# Side-chain replacements in an antibody Fv against a carboxymuconolactone decarboxylase-like protein

A helical glutamate stands out in the target site, met at once by a lysine, an arginine and a phenylalanine of the starting antibody Fv. The target is a carboxymuconolactone decarboxylase-like domain-containing protein from Pseudomonadota. All structures and effects on binding here are computed predictions, not measurements.

Target sequence: MTTLNIHPKKHLPESIHYLYQVHQNILDLDLIARSLYHLVLLRASQINGCAFCVKMHIAEALADGEVQSRLDRLVVWRHCNDYTDQEKAAFAWVEALTTLHALTDYEPLRITLLKYFSEPQISALTLLIGMINLWNRIAISQH

Starting Fv: VH: QVQLVQSGAEVKKPGASVKVSCKAFGYPLEFYDVHWVRQAPGQGLEWVGWIDPYNGKTNYAQKFQGRVTMTRDTSISTAYMELSRLRSDDTAVYYCARDNGLGDALVIWGQGTMVTVSS VL: DIQMTQSPSSVSASVGDRVTIACRASESVGKSLNWYQQRPGKAPQLLIYAARFLYSGVPSRFSGSGSGTDFTLTINSLQPEDFATYYCQQYLSDTSTFGGGTKLEIK

This is the structural model for those sequences.
Amino acid sequence: MTTLNIHPKKHLPESIHYLYQVHQNILDLDLIARSLYHLVLLRASQINGCAFCVKMHIAEALADGEVQSRLDRLVVWRHCNDYTDQEKAAFAWVEALTTLHALTDYEPLRITLLKYFSEPQISALTLLIGMINLWNRIAISQH
Amino acid sequence: QVQLVQSGAEVKKPGASVKVSCKAFGYPLEFYDVHWVRQAPGQGLEWVGWIDPYNGKTNYAQKFQGRVTMTRDTSISTAYMELSRLRSDDTAVYYCARDNGLGDALVIWGQGTMVTVSS
Amino acid sequence: DIQMTQSPSSVSASVGDRVTIACRASESVGKSLNWYQQRPGKAPQLLIYAARFLYSGVPSRFSGSGSGTDFTLTINSLQPEDFATYYCQQYLSDTSTFGGGTKLEIK
Repeated sequence: MTTLNIHPKKHLPESIHYLYQVHQNILDLDLIARSLYHLVLLRASQINGCAFCVKMHIAEALADGEVQSRLDRLVVWRHCNDYTDQEKAAFAWVEALTTLHALTDYEPLRITLLKYFSEPQISALTLLIGMINLWNRIAISQH
Repeated sequence: QVQLVQSGAEVKKPGASVKVSCKAFGYPLEFYDVHWVRQAPGQGLEWVGWIDPYNGKTNYAQKFQGRVTMTRDTSISTAYMELSRLRSDDTAVYYCARDNGLGDALVIWGQGTMVTVSS
Repeated sequence: DIQMTQSPSSVSASVGDRVTIACRASESVGKSLNWYQQRPGKAPQLLIYAARFLYSGVPSRFSGSGSGTDFTLTINSLQPEDFATYYCQQYLSDTSTFGGGTKLEIK
């Protein structure tokens, strides 16, 4: 018996191409440090439960020089001292934009972000969080 | 940095089997599909099948159903293709190739493995 | 499996010429078509994916077009290094297929 899998990359290759180009464009702006980029993608992937994505982002972070202990403890970032206040501000933003609640007040989060990031950097971070949530859904749908 | 390295040339008799290996360097094997493509001397490219090394799922061209088996061992970053009940028209260079993760475009190719089937 | 037919099987052209190569699918593949170049004794190399997008590092003289069943690869100003065999590949179905190839020879 064959499990039915529907692959957006096979049926809508132009759409997938444009999504990848948007993702690459955000990276090319060089607004988000490479280390923070990997942790943001990993944290969103953990929240969304994408096993494939978690493994991939851990491997990519390690290849760029991240340390295993920081990857291991990311799920409990609030309760450890492994991260800067800048990183923690970004992780809070990842969580708020990945697990959406109708009553969330985003203004305190933006105020905290502005202590460490410029408005263009916050915009890039926001788009990146949207992109990883999209990629997580595509990957989960195919596995 | 990223490359696929295949096992060496094989000479086989009709009715035998051959198992070709494809070792991935510079990336984790399980993140990208591995395709197998063959080319008989002087002939065009022929798709044999693919394997998803993450979960081991395979798809084979109809022509090879029942004769080909694709496997992987992620602990040694290696994919395999085994072709059984060989006949002379299976003589070809066999390539492994990796897709780009976002489509089925084959962007990294192994060096090829010559398999010769003769009496 | 979806059958892919390439034409012509070979073409002779001069440096600077515009060359077109056709690929036809036995049933619609939408835009799920790639083009490859293979030089003698070498593994194939990707040129075009999703019918029309240039792969990284491919010269802009290459272009692809088409949708459904009919596809074209165009080389706008043929260079000596373009001397190769060209293959289309559909990947819409779970089983992929290549065209028979078009050998490009320089006069």

Numbering is sequential along each chain. Binder residues are marked VH or VL, and each mutant is built on the incumbent, the best design so far.

(1) The mutant combines VH Asn100 to His and VH Gly103 to Leu. The asparagine has no stable target contact, and the glycine only grazes target Lys9. With both replacements, the Fv likely ranks above the starting design in predicted binding, and it becomes the incumbent. Both new side chains rest against target Tyr20. Covering this ring plausibly outweighs a lost salt bridge to target Lys10, though neither replacement can be credited alone.

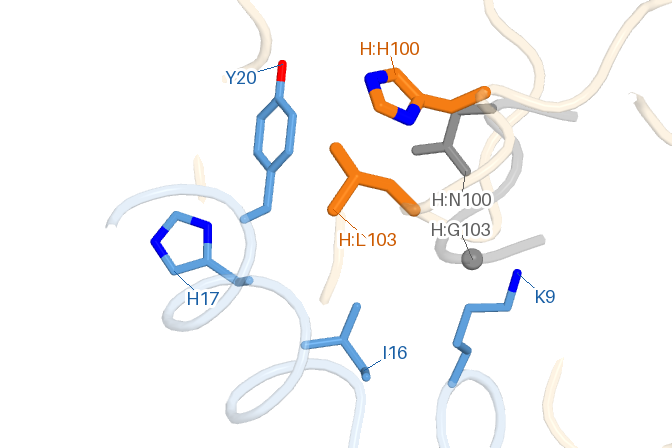
VH Asn100 to His and Gly103 to Leu, with old side chains gray, new ones orange, and target Lys9, Ile16, His17 and Tyr20 blue. Here and below, any dashes link polar atoms that lie close in one sampled model; a bond that most other predictions lack is treated as absent in the text.

(2) VL Phe53 to Asn replaces a ring lying against target Glu14, His17 and Tyr18. With this replacement applied, predicted binding is greatly reduced. The asparagine hydrogen-bonds to target Gln21 and the Fv shifts, suggesting that a small polar group cannot stand in for the ring's broad packing.

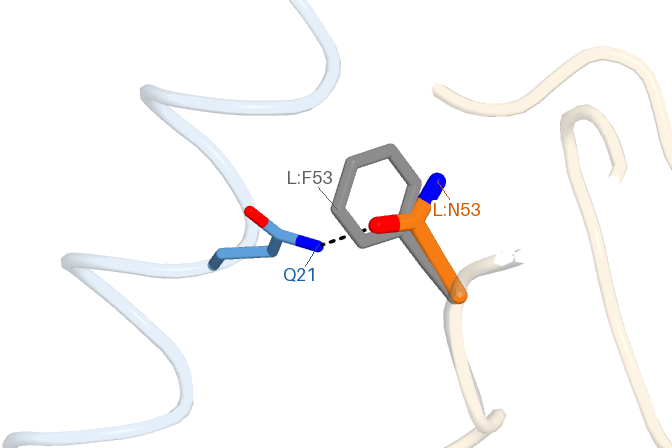
VL Phe53 to Asn near target Gln21, with the old binder overlaid on the new pose.

(3) VH Leu102 to Thr alters a contact with target Tyr20 and Trp135. The mutant's modelled affinity probably rises above the incumbent's, and the threonine is kept. It touches the same two rings, so the contacts do not explain the gain. A smaller, more polar side chain may simply fit better.

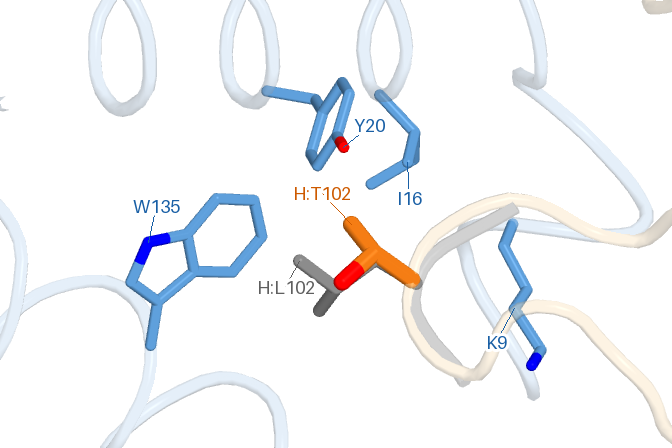
VH Leu102 to Thr beside target Ile16, Tyr20 and Trp135.

(4) VH Leu103 to Trp accompanies VL Tyr49 to Leu. The original leucine meets target Tyr20, while the framework tyrosine touches and hydrogen-bonds to target His17. Computed scoring places the pair below the incumbent. Both new residues reach target His17, but the hydrogen bond disappears and VH Thr102 leaves target Trp135. Either the missing hydroxyl or the bulky indole could be responsible.

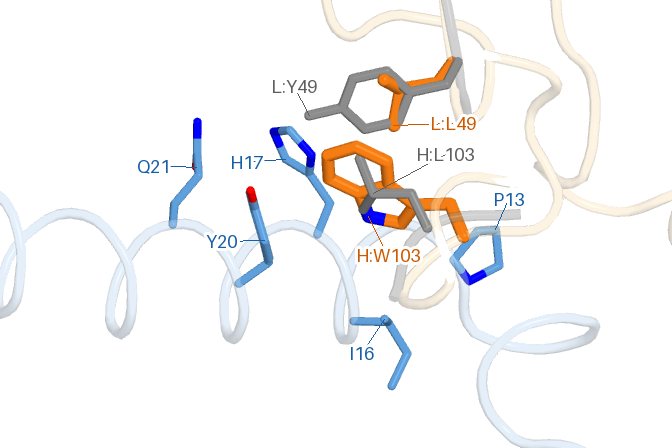
VH Leu103 to Trp and VL Tyr49 to Leu around target His17 and Tyr20.

(5) VL Ala50 to Val and VL Phe53 to Ser change, respectively, a contact with target Pro13 and the cover over target Glu14, His17 and Tyr18. With these, the Fv likely ranks far below the incumbent in predicted binding. The pose moves, the valine meets target His17, and the serine makes little contact. Ring loss could suffice, as in mutant 2, but the valine may contribute.

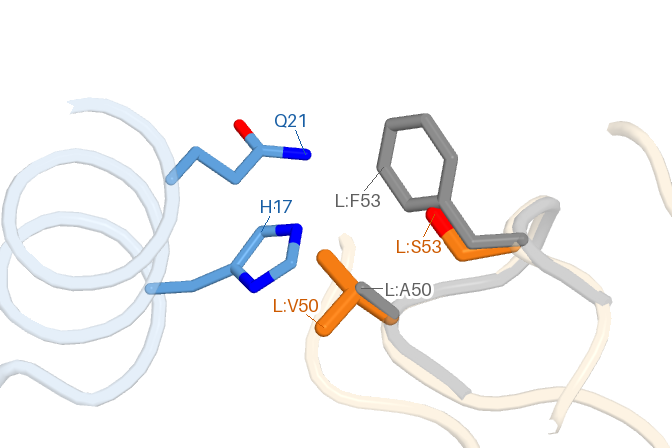
VL Ala50 to Val and Phe53 to Ser near target His17 and Gln21, with the old binder overlaid on the new pose.

(6) VH Thr102 to Met is paired with VL Arg52 to Tyr. The threonine touches target Tyr20 and Trp135, and the arginine forms a salt bridge to target Glu14 and a hydrogen bond to target Tyr18. With both applied, binding is expected to be reduced. Methionine keeps both aromatic neighbours, whereas the new tyrosine only brushes target Glu14. Losing the arginine's polar bonds is a plausible cause, as is the longer VH side chain.

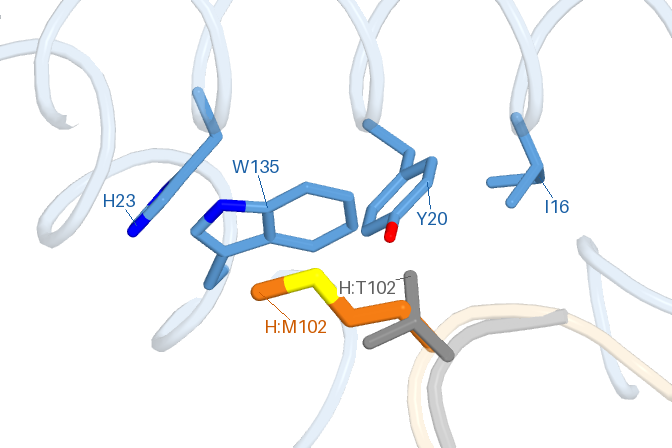
VH Thr102 to Met beside target Tyr20, His23 and Trp135.

(7) The mutant carries VH Lys57 to Arg and VH Leu103 to Tyr. The lysine grazes target Asn5, and the leucine rests on target Tyr20. Its predicted affinity probably exceeds the incumbent's, and both replacements are carried forward. The arginine stays peripheral, while the tyrosine spans target Ile16, His17 and Tyr20 and hydrogen-bonds to the histidine. That wider coverage is the likelier explanation, although it is not tested separately.

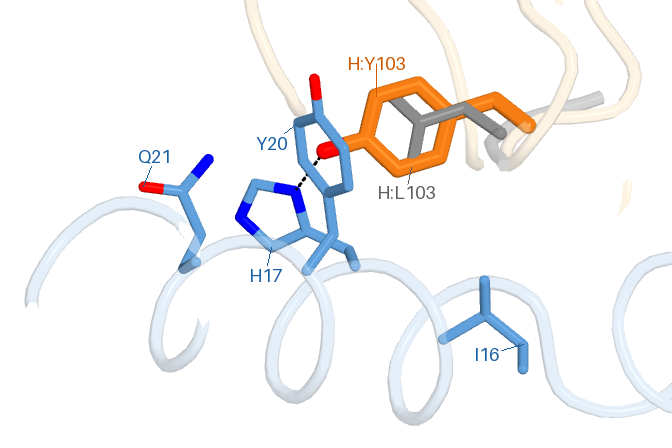
VH Leu103 to Tyr with target Ile16, His17, Tyr20 and Gln21.

(8) VL Phe53 to Leu comes with VL Tyr91 to Val. The phenylalanine covers target Glu14, His17 and Tyr18, and the tyrosine lies against target Lys10 and Pro13. The prediction places this mutant below the incumbent. Leucine misses target Tyr18, and valine retains only a backbone hydrogen bond to target Lys10. Reduced packing at either position may account for the decline.

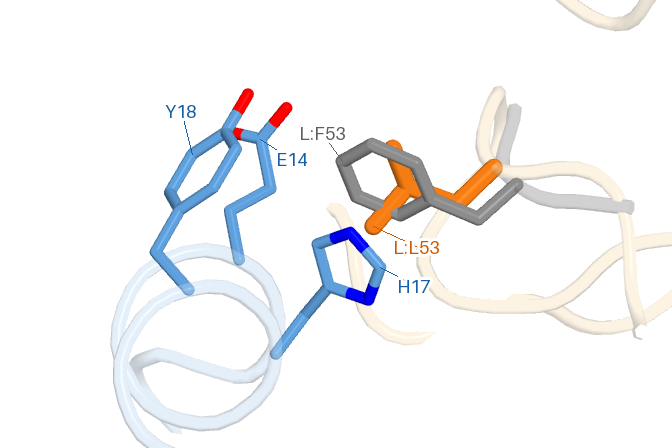
VL Phe53 to Leu beside target Glu14, His17 and Tyr18.

(9) VH Asp104 to Glu lengthens an acid that touches target Lys9 and forms a salt bridge with target Lys10. In predicted binding, the mutant likely ranks alongside the incumbent, which is retained. The two lysines trade roles, so one charge pair apparently substitutes for the other.

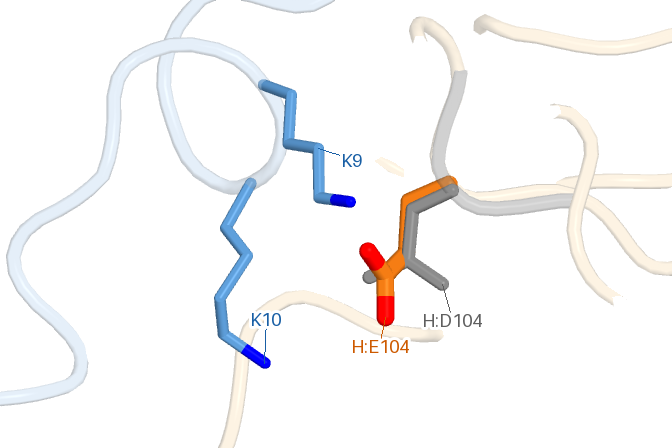
VH Asp104 to Glu with target Lys9 and Lys10.

(10) VH Thr102 to Leu restores the starting residue at the contact with target Tyr20 and Trp135. With this applied, modelled binding is presumably reduced. Leucine reaches both rings, but VH Tyr103 loses its hydrogen bond to target His17. Together with mutant 3, this suggests that the compact threonine lets the loop sit better.

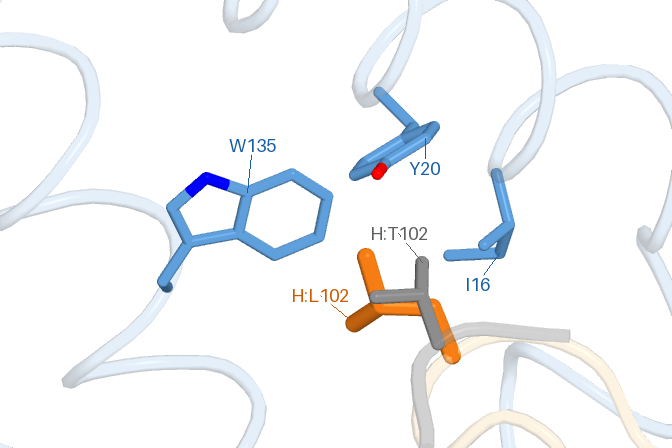
VH Thr102 to Leu beside target Ile16, Tyr20 and Trp135.

(11) VL Leu92 to Tyr enlarges a side chain resting on target His11. Computed affinity probably stays level with the incumbent's, and the replacement is not adopted. The tyrosine keeps that contact and adds a backbone hydrogen bond to the histidine, while VL Tyr91 loses its own to target Lys10. The gains and losses may cancel.

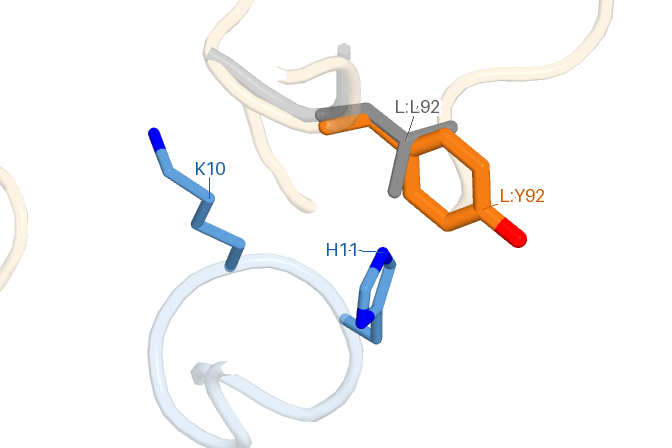
VL Leu92 to Tyr near target Lys10 and His11.

(12) VH Phe31 to Val joins VL Arg52 to Gln. The phenylalanine sits among target Phe52, Lys55, Met56 and Ala59, and the arginine bonds to target Glu14 and Tyr18. Computed scoring puts the pair far below the incumbent. Valine reaches only target Phe52 and Met56, and glutamine scarcely meets target Glu14. The cost probably reflects disturbing two separate patches, in unknown proportions.

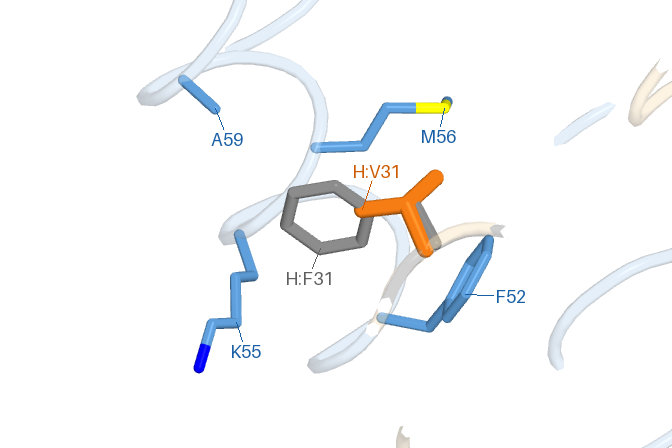
VH Phe31 to Val with target Phe52, Lys55, Met56 and Ala59.

(13) VL Lys31 to Glu and VL Ser32 to Tyr replace a salt-bridge partner of target Glu14 and a hydrogen-bond partner of the target Lys10 backbone. With these, the Fv likely ranks far below the incumbent in predicted binding. Its placement is too uncertain to assign contacts. Repulsion between acids and crowding by the tyrosine are both possible.

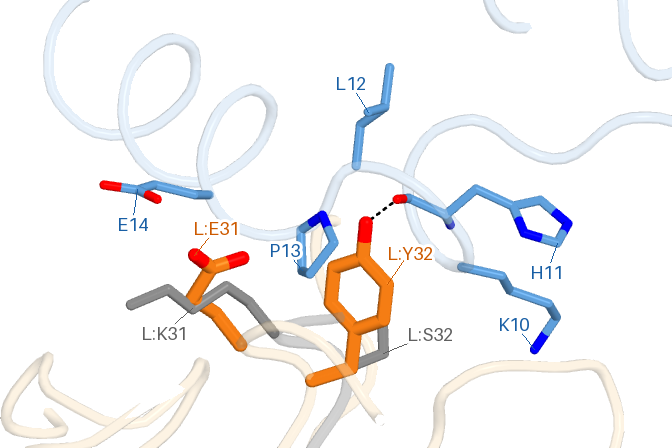
VL Lys31 to Glu and Ser32 to Tyr with target Lys10 through Glu14.

(14) VH Tyr54 to Asp is combined with VL Arg52 to Lys. The tyrosine touches target Phe52 and hydrogen-bonds to its backbone, and the arginine links target Glu14 and Tyr18. With both applied, binding is predicted to weaken. Aspartate pairs with target Lys55 and lysine with target Glu14, but the old residues' other contacts vanish, as does the VH Tyr103 hydrogen bond. Charge pairing alone seems insufficient compensation.

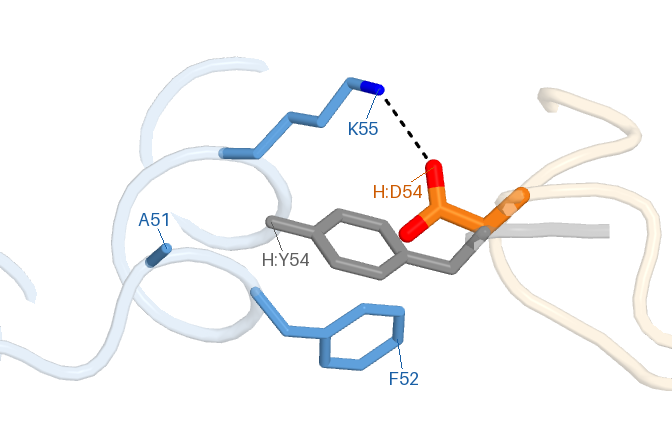
VH Tyr54 to Asp beside target Ala51, Phe52 and Lys55.

(15) VL Asp94 to Asn neutralizes a residue that only skims target Lys10. Predicted affinity probably stays level, and the incumbent stands. The asparagine grazes target His7 and Lys10, so charge appears to matter little at this edge.

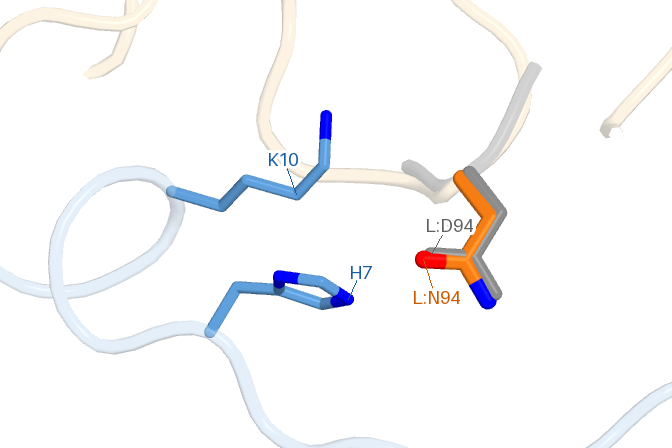
VL Asp94 to Asn near target His7 and Lys10.

(16) VH Trp50 to Phe accompanies VL Tyr91 to Gln. The tryptophan has no persistent target contact, while the tyrosine lies against target Lys10 and Pro13. The prediction places the mutant level with the incumbent, which stays. The phenylalanine is likewise unengaged, and glutamine loses the packing but preserves the backbone hydrogen bond to target Lys10. The tyrosine ring may therefore be dispensable, which points tentatively to VL Phe53 to Leu as the cost in mutant 8.

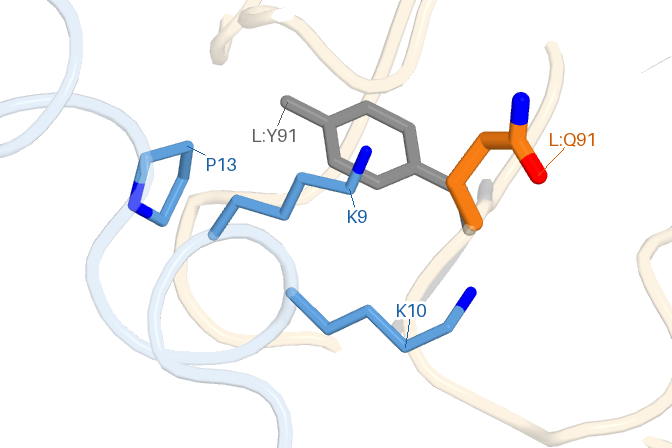
VL Tyr91 to Gln with target Lys9, Lys10 and Pro13.

The best design overall is mutant 7, which has a confidently modelled interface and ranks far above the start in predicted binding. Its accumulated replacements are all in VH: Lys57 to Arg, Asn100 to His, Leu102 to Thr and Gly103 to Tyr.

Final Fv: VH: QVQLVQSGAEVKKPGASVKVSCKAFGYPLEFYDVHWVRQAPGQGLEWVGWIDPYNGRTNYAQKFQGRVTMTRDTSISTAYMELSRLRSDDTAVYYCARDHGTYDALVIWGQGTMVTVSS VL: DIQMTQSPSSVSASVGDRVTIACRASESVGKSLNWYQQRPGKAPQLLIYAARFLYSGVPSRFSGSGSGTDFTLTINSLQPEDFATYYCQQYLSDTSTFGGGTKLEIK

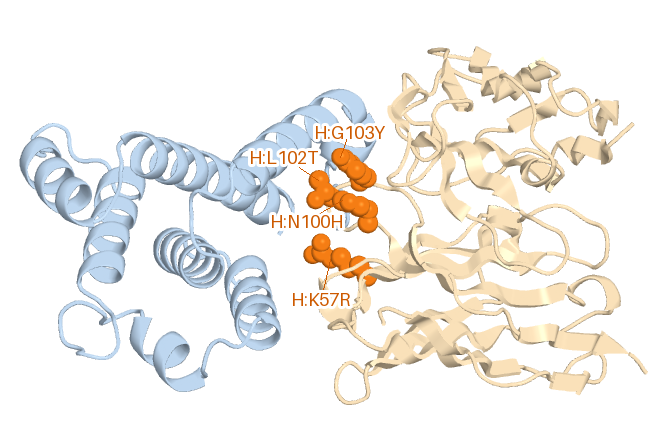
The final complex, with the target pale blue, the binder pale orange and side chains that differ from the start as orange spheres.

The predictions favor a third VH loop that gathers around target Tyr20, with histidine at VH 100, threonine rather than leucine at VH 102, and a tyrosine at VH 103 that also reaches target Ile16 and His17. Of these, only the threonine is tested alone. The acids at VH 99 and 104 complement target Lys9 and Lys10, with either aspartate or glutamate serving at VH 104.

They also favor keeping the ring of VL Phe53 across target Glu14, His17 and Tyr18. Paired replacements give less direct support to VL Lys31 and Arg52 around target Glu14, a small VL Ser32, a hydrogen-bonding VL Tyr49, and the aromatic VH Phe31 and Tyr54 against target Phe52. VL 91, 92 and 94 appear more tolerant. The changes to avoid are small polar residues at VL 53 and, less certainly, shrinking the rings at VH 31, VH 54 or VL 49, replacing VL Arg52, or placing an acid opposite target Glu14.